The target is a glycosyltransferase from *Ligilactobacillus saerimneri*.

Target sequence, possibly a single domain: MENTLVSAIITTYGRPFSLVKRAIDSVLHQTYPHIELILVDDNGKNSSLHAKLLHQVTATFGAHVKYLSNTHNQGGQFSRNRGFWESRSEFVAFLDDDDVWLPNKIATQLQFFTNQDIGLVSCWGGRL

Starting nanobody, numbered sequentially like the target: EVQLVESGGGLVQAGGSLRLSCVASGISLSDNTIAWYRQPPGNERDWVATINIYATGYADSVKGRFTVSRDNAKNTLYLQMNSLEPEDTATYYCWDRFNRIWGQGTLVTVSS

All structures and outcomes described here are computed predictions, untested by experiment.

## Candidate 1

Three swaps alter the binder's CDR2 loop: threonine 50 to methionine, asparagine 52 to isoleucine and glycine 57 to arginine. Thr50 rests on target Thr31 and hydrogen-bonds to its backbone, Asn52 bonds to the backbone of target His29, and Gly57 grazes target Thr31 and Asn104. The candidate ranks far worse than the starting design, which remains the incumbent. No reliable pose emerges, perhaps because two hydrogen-bonding side chains become nonpolar.

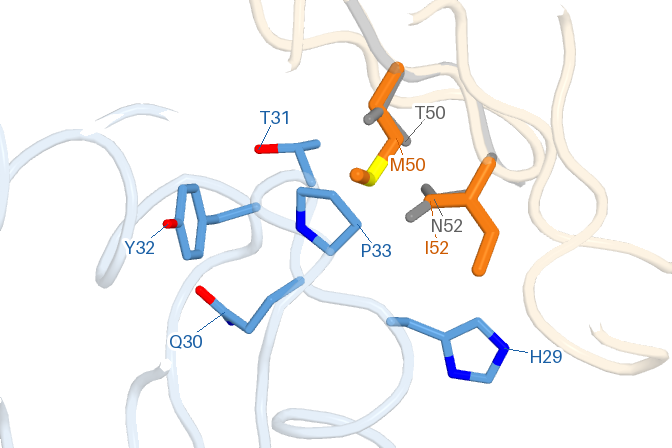
Threonine 50 to methionine and asparagine 52 to isoleucine (old gray, new orange), overlaid on the incumbent's pose beside target His29 and Thr31 (blue). Each close-up shows one of several predicted models, with close polar atoms joined by dashes; the discussion ignores those that don't recur across predictions.

## Candidate 2

The swaps are threonine 50 to isoleucine, tyrosine 54 to arginine and, in CDR3, phenylalanine 98 to asparagine. Thr50 bonds to target Thr31, and Tyr54 lies against target His29 and Pro103. Phe98 contacts target Leu28 and His64, bonding to the latter through its own backbone. This design scores below the incumbent and cannot be placed with confidence. Losing the hydroxyl or either aromatic ring could be responsible.

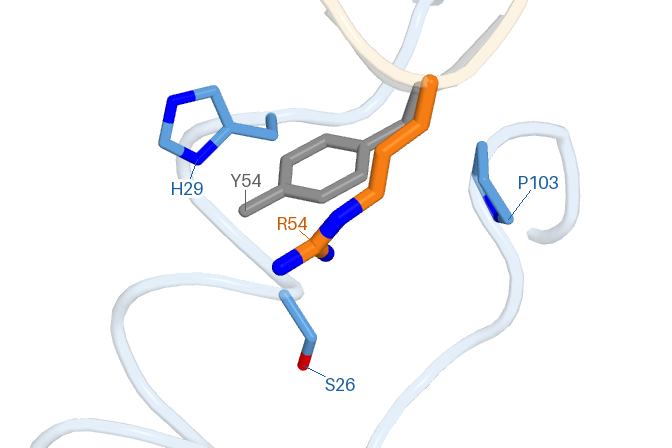
Tyrosine 54 to arginine, overlaid on the incumbent's pose near target His29 and Pro103.

## Candidate 3

Asparagine 52 to threonine and isoleucine 53 to proline in CDR2 accompany arginine 100 to glutamate in CDR3. Asn52 bonds to the backbone of target His29, Ile53 has no lasting contact, and Arg100 brushes target Ala63 and His64. The result is a far better predicted binder and becomes the incumbent.

Thr52 now packs against target Thr31, while target His29 gains packing from Pro53 and a hydrogen bond from binder Thr33. Glu100 only skims target His64. Binder Trp47 parts from target Glu2 and Ala107, and Tyr54 from target Pro103. Proline may stiffen the loop in a useful shape, although no swap is isolated.

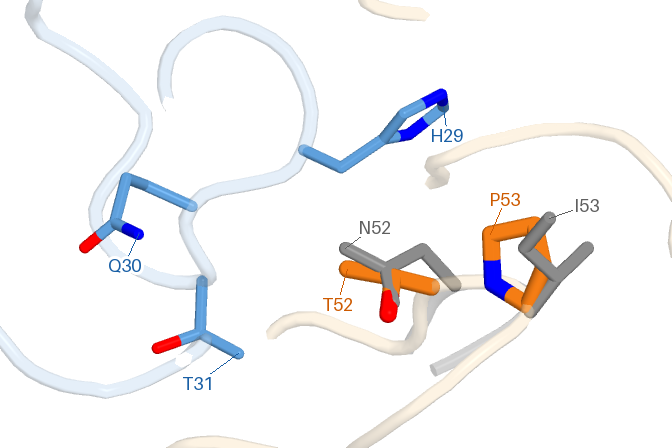
Asparagine 52 to threonine and isoleucine 53 to proline, with target His29, Gln30 and Thr31.

## Candidate 4

This candidate changes tyrosine 54 to glutamine, glycine 57 to leucine and phenylalanine 98 to histidine. In the incumbent, Tyr54 meets target His29, Gly57 grazes target Thr31 and Asn104, and Phe98 engages target His64. It is far inferior by the score, with an uncertain pose. Leucine may crowd the interface, or histidine may be too polar to replace phenylalanine.

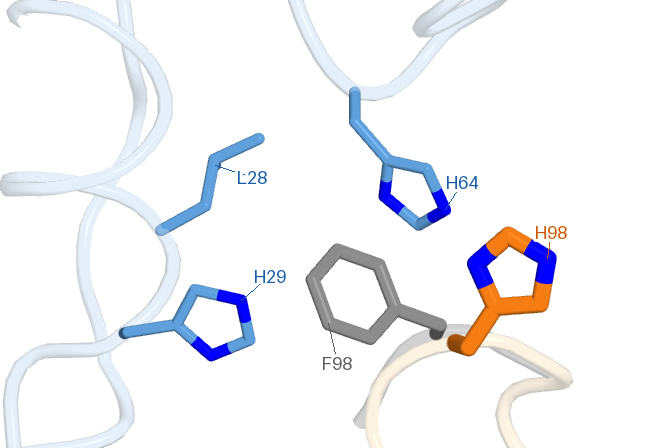
Phenylalanine 98 to histidine, overlaid on the incumbent's pose near target Leu28, His29 and His64.

## Candidate 5

Threonine 33 to asparagine in CDR1 joins threonine 52 to histidine and glycine 57 to isoleucine. Thr33 bonds to target His29, while Thr52 and, faintly, Gly57 touch target Thr31. The design scores far below the incumbent. No dependable pose is found, possibly because the three larger side chains lack room.

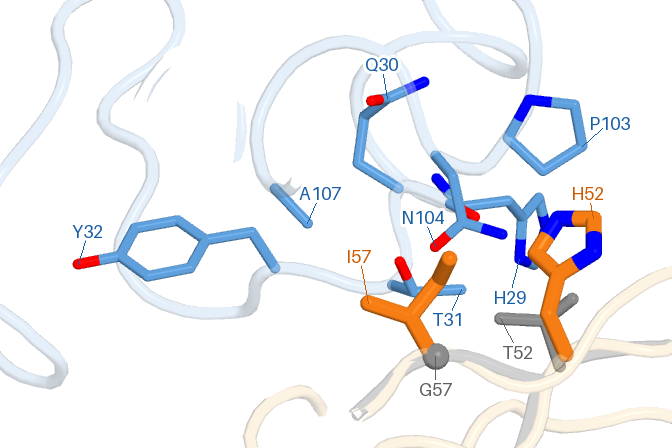
Threonine 52 to histidine and glycine 57 to isoleucine, overlaid on the incumbent's pose near target His29, Thr31 and Asn104.

## Candidate 6

The swaps are threonine 33 to glycine, alanine 55 to glycine and phenylalanine 98 to tyrosine, at residues contacting target His29, Pro103 and His64 respectively. Together they give a much poorer predicted binder. Tyr98 preserves the His64 contacts and binder Thr52 gains a bond to the His29 backbone, but Gly33 loses contact, Gly55 scarcely reaches Pro103, and binder Ser61 releases target Glu2. The glycines plausibly reduce packing and loosen their loops.

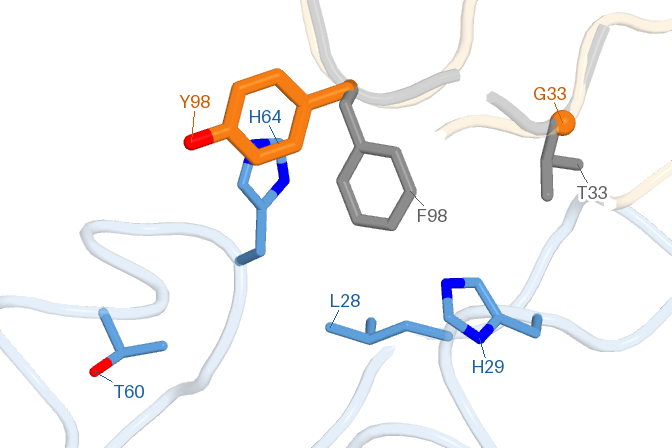
Phenylalanine 98 to tyrosine and threonine 33 to glycine, with target Leu28, His29 and His64.

## Candidate 7

Threonine 50 to glutamine comes with alanine 59 to histidine and arginine 97 to methionine. Thr50 bonds to target Thr31, Ala59 sits against target Glu2, and Arg97 in CDR3 bonds to the target backbone at Leu28 and Pro33. The candidate ranks far worse, and its placement is unresolved. Methionine cannot donate arginine's hydrogen bonds, which may contribute.

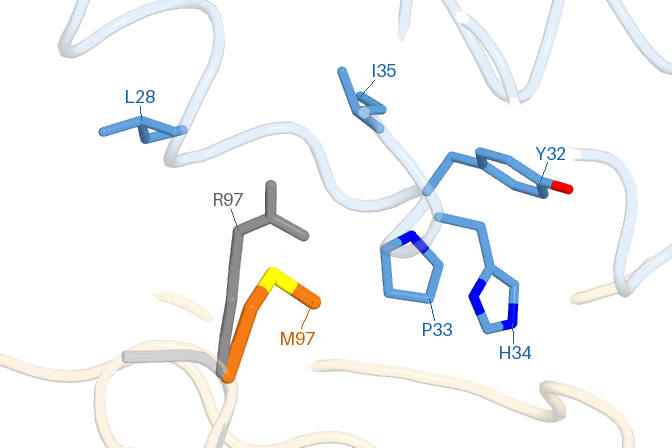
Arginine 97 to methionine, overlaid on the incumbent's pose near target Leu28 and Pro33.

## Candidate 8

A single swap, threonine 33 to valine, alters the CDR1 residue that hydrogen-bonds to target His29. It scores above the incumbent and is carried forward. Val33 packs against the same histidine. Since valine resembles threonine with a methyl in place of the hydroxyl, nonpolar contact appears to suit this spot better than a hydrogen bond that must compete with water.

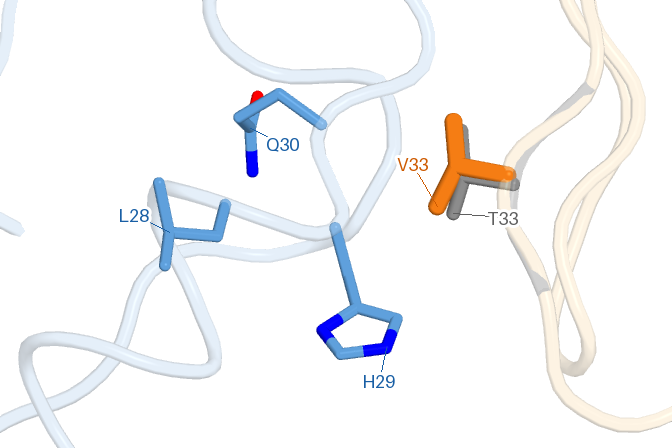
Threonine 33 to valine, with target Leu28, His29 and Gln30.

## Candidate 9

Next come asparagine 32 to glycine, tyrosine 54 to threonine and asparagine 99 to threonine, one in each CDR. Only Tyr54 has a steady partner, target His29. Superior by the score, this design becomes the incumbent. Thr54 merely grazes target Pro103, the other two stay clear of the target, and binder Trp47 gains contact with target Thr31. These contacts do not clearly explain the improvement.

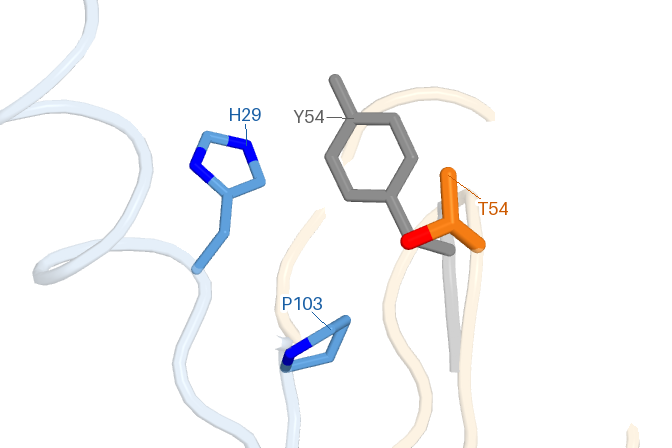
Tyrosine 54 to threonine, with target His29 and Pro103.

## Candidate 10

The binder changes leucine 29 to valine, threonine 54 to tyrosine and glutamate 100 to asparagine. Leu29 in CDR1 has no stable contact, Thr54 grazes target Pro103, and Glu100 now rests on target His64. The ranking is about level, so the incumbent stays. Tyr54 regains target His29, while Asn100 loses contact and binder Trp47 leaves target Thr31. Gains and losses may cancel.

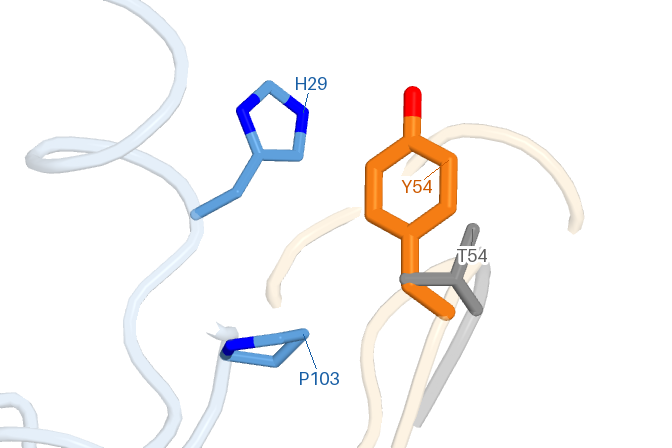
Threonine 54 to tyrosine, with target His29 and Pro103.

## Candidate 11

Threonine 50 to proline is combined with arginine 97 to isoleucine and phenylalanine 98 to methionine. Thr50 and Arg97 bond to the target backbone, and Phe98 now covers target Leu28 and His29. The candidate scores far below the incumbent and has no convincing pose. Neither proline nor isoleucine offers a side-chain hydrogen bond, a likely part of the cost.

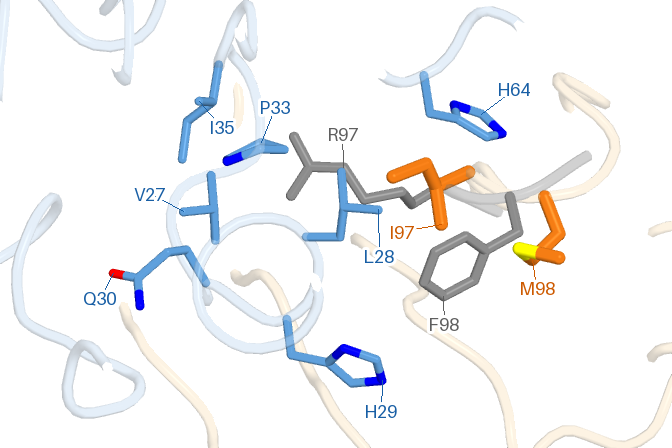
Arginine 97 to isoleucine and phenylalanine 98 to methionine, overlaid on the incumbent's pose near target Leu28, Pro33 and His64.

## Candidate 12

The swaps are aspartate 31 to asparagine, threonine 52 to serine and phenylalanine 98 to glutamine. Binder Asp31 and Thr52 lightly touch target His29, whereas Phe98 packs against it and target Leu28. A far poorer predicted binder results. Asn31 loses contact, Ser52 changes little, and binder Trp47 gains target Glu2 as Asp60 loses its bond to target Gln111. Gln98 retains its backbone bond to target His64 but lacks the ring's packing, the probable weakness.

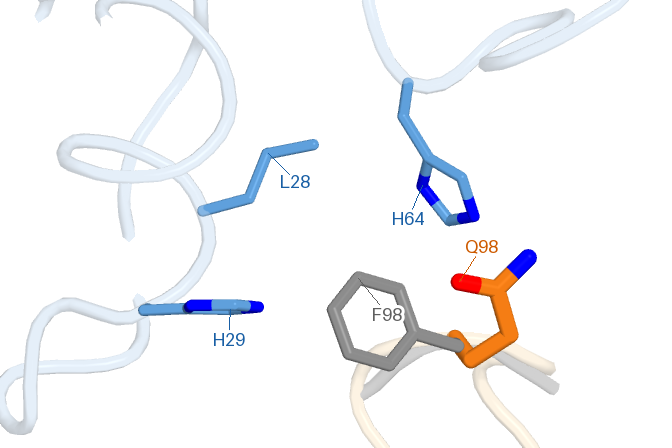
Phenylalanine 98 to glutamine, with target Leu28, His29 and His64.

## Candidate 13

Aspartate 31 to serine accompanies threonine 56 to aspartate and phenylalanine 98 to leucine. Asp31 brushes target His29, the Thr56 backbone bonds to target Asn104, and Phe98 covers target Leu28 and His29. This combination ranks far worse. The backbone bonds at 56 and 98 survive, but Ser31 loses contact and Leu98 does not reproduce the packing, suggesting that hydrophobicity alone is insufficient there.

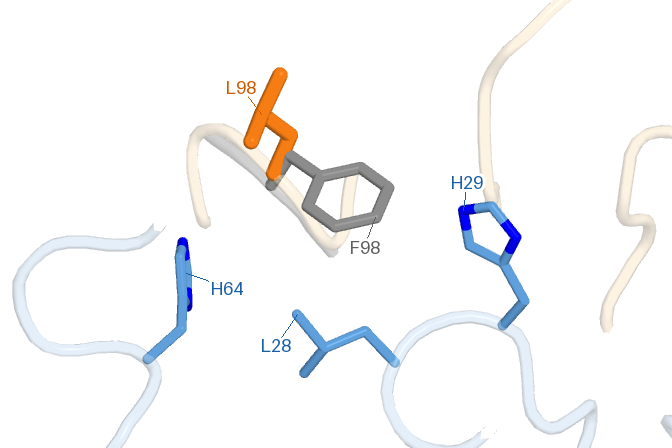
Phenylalanine 98 to leucine, with target Leu28, His29 and His64.

## Candidate 14

CDR2 receives threonine 52 to serine, alanine 55 to glycine and threonine 56 to asparagine. Thr52 skims target His29 and Thr31, Ala55 rests on target Pro103, and Thr56 bonds to target Asn104. By the score, the design is greatly inferior. Ser52 and Asn56 keep those contacts, but Gly55 loses Pro103, so the missing methyl may matter. In the binder framework, Glu44 loses a bond to target Asn3, while Trp47 meets target Glu2 and Asp46 moves away from it.

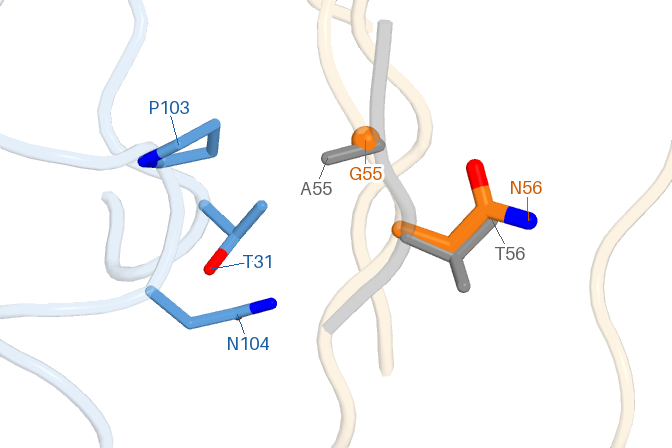
Threonine 56 to asparagine and alanine 55 to glycine, with target Thr31, Pro103 and Asn104.

## Candidate 15

Tyrosine 58 to methionine alters a CDR2 residue that hardly reaches target Gln111. The score is essentially unchanged, and the swap is not kept. Met58 forms a backbone hydrogen bond to Gln111, and contacts around target Glu2 and Thr31 rearrange. An added bond evidently need not bring a net gain.

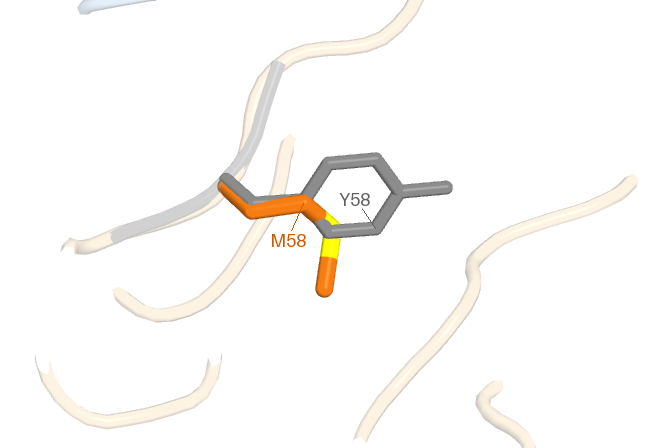
Tyrosine 58 to methionine, with no target residue near enough to draw.

## Candidate 16

This design takes threonine 54 to isoleucine, alanine 59 to glutamine and phenylalanine 98 to lysine. Thr54 grazes target Pro103, Ala59 meets target Glu2, and Phe98 covers target Leu28 and His29. It scores far below the incumbent. Ile54 packs against Pro103 and Gln59 keeps Glu2, but Lys98 retains only its backbone bond. Framework interactions with target Glu2, Thr31 and Gln111 also lapse. The absent ring is again a plausible cause.

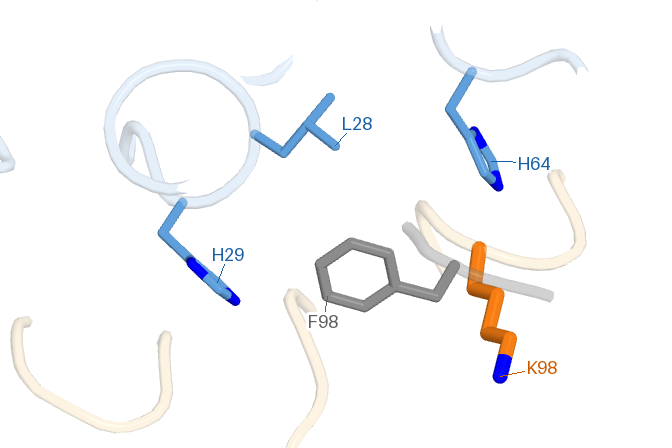
Phenylalanine 98 to lysine, with target Leu28, His29 and His64.

## Candidate 17

Threonine 52 to glutamate joins alanine 59 to threonine and glutamate 100 to leucine. Thr52 skims target His29 and Thr31, Ala59 contacts target Glu2, and Glu100 lies against target His64. The candidate ranks far worse. Without a trustworthy pose the cause is unclear, though a long, charged residue at 52 may fit poorly.

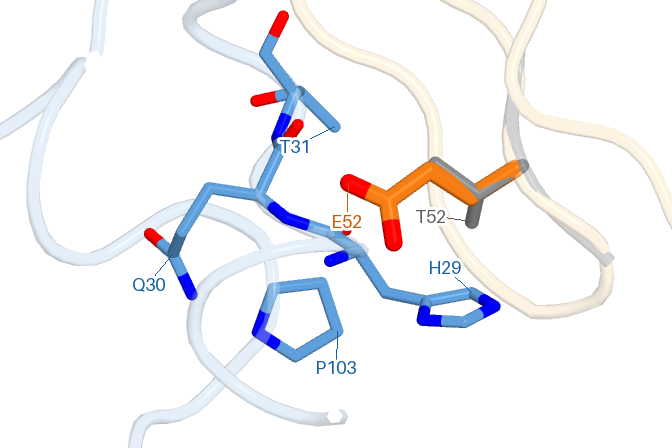
Threonine 52 to glutamate, overlaid on the incumbent's pose near target His29 and Thr31.

## What the predictions favor

The best design is candidate 9, a far better predicted binder than the start. It accumulates Thr52, Pro53 and Glu100, then Val33, then Gly32, Thr54 and Thr99.

Its sequence: EVQLVESGGGLVQAGGSLRLSCVASGISLSDGVIAWYRQPPGNERDWVATITPTATGYADSVKGRFTVSRDNAKNTLYLQMNSLEPEDTATYYCWDRFTEIWGQGTLVTVSS

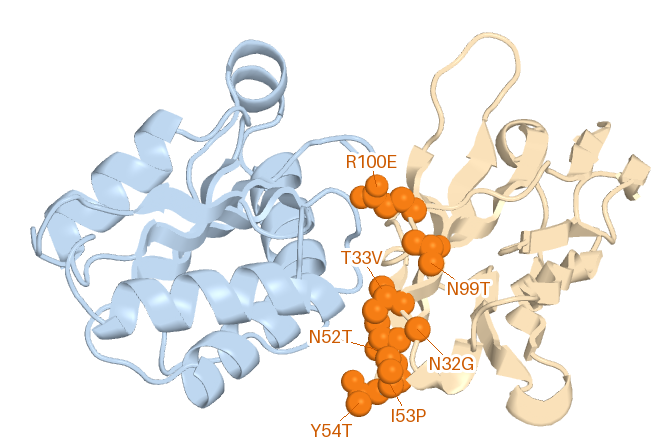
The final complex, with the target pale blue, the binder pale orange and side chains that differ from the start as orange spheres.

The modelled interface centers on the target stretch from Leu28 to His34. Binder Tyr37, Trp47 and Trp95 surround target Pro33, although no candidate tests them. The predictions favor hydrogen-bond donors for the target's backbone, supplied by binder Thr50 and Arg97, and nonpolar cover for target Leu28 and His29, supplied by Val33, Pro53 and Phe98. They also favor compact CDR2 residues: threonine at 52, alanine at 55 against target Pro103, and glycine at 57.

Only the benefit of Val33 is isolated, so the other preferences are inferred from combined swaps. With that caution, the predictions leave some freedom at binder positions 54 and 58, and argue against replacing Thr50, Arg97 or Phe98, adding bulk at 52 or 57, or reducing 33 or 55 to glycine.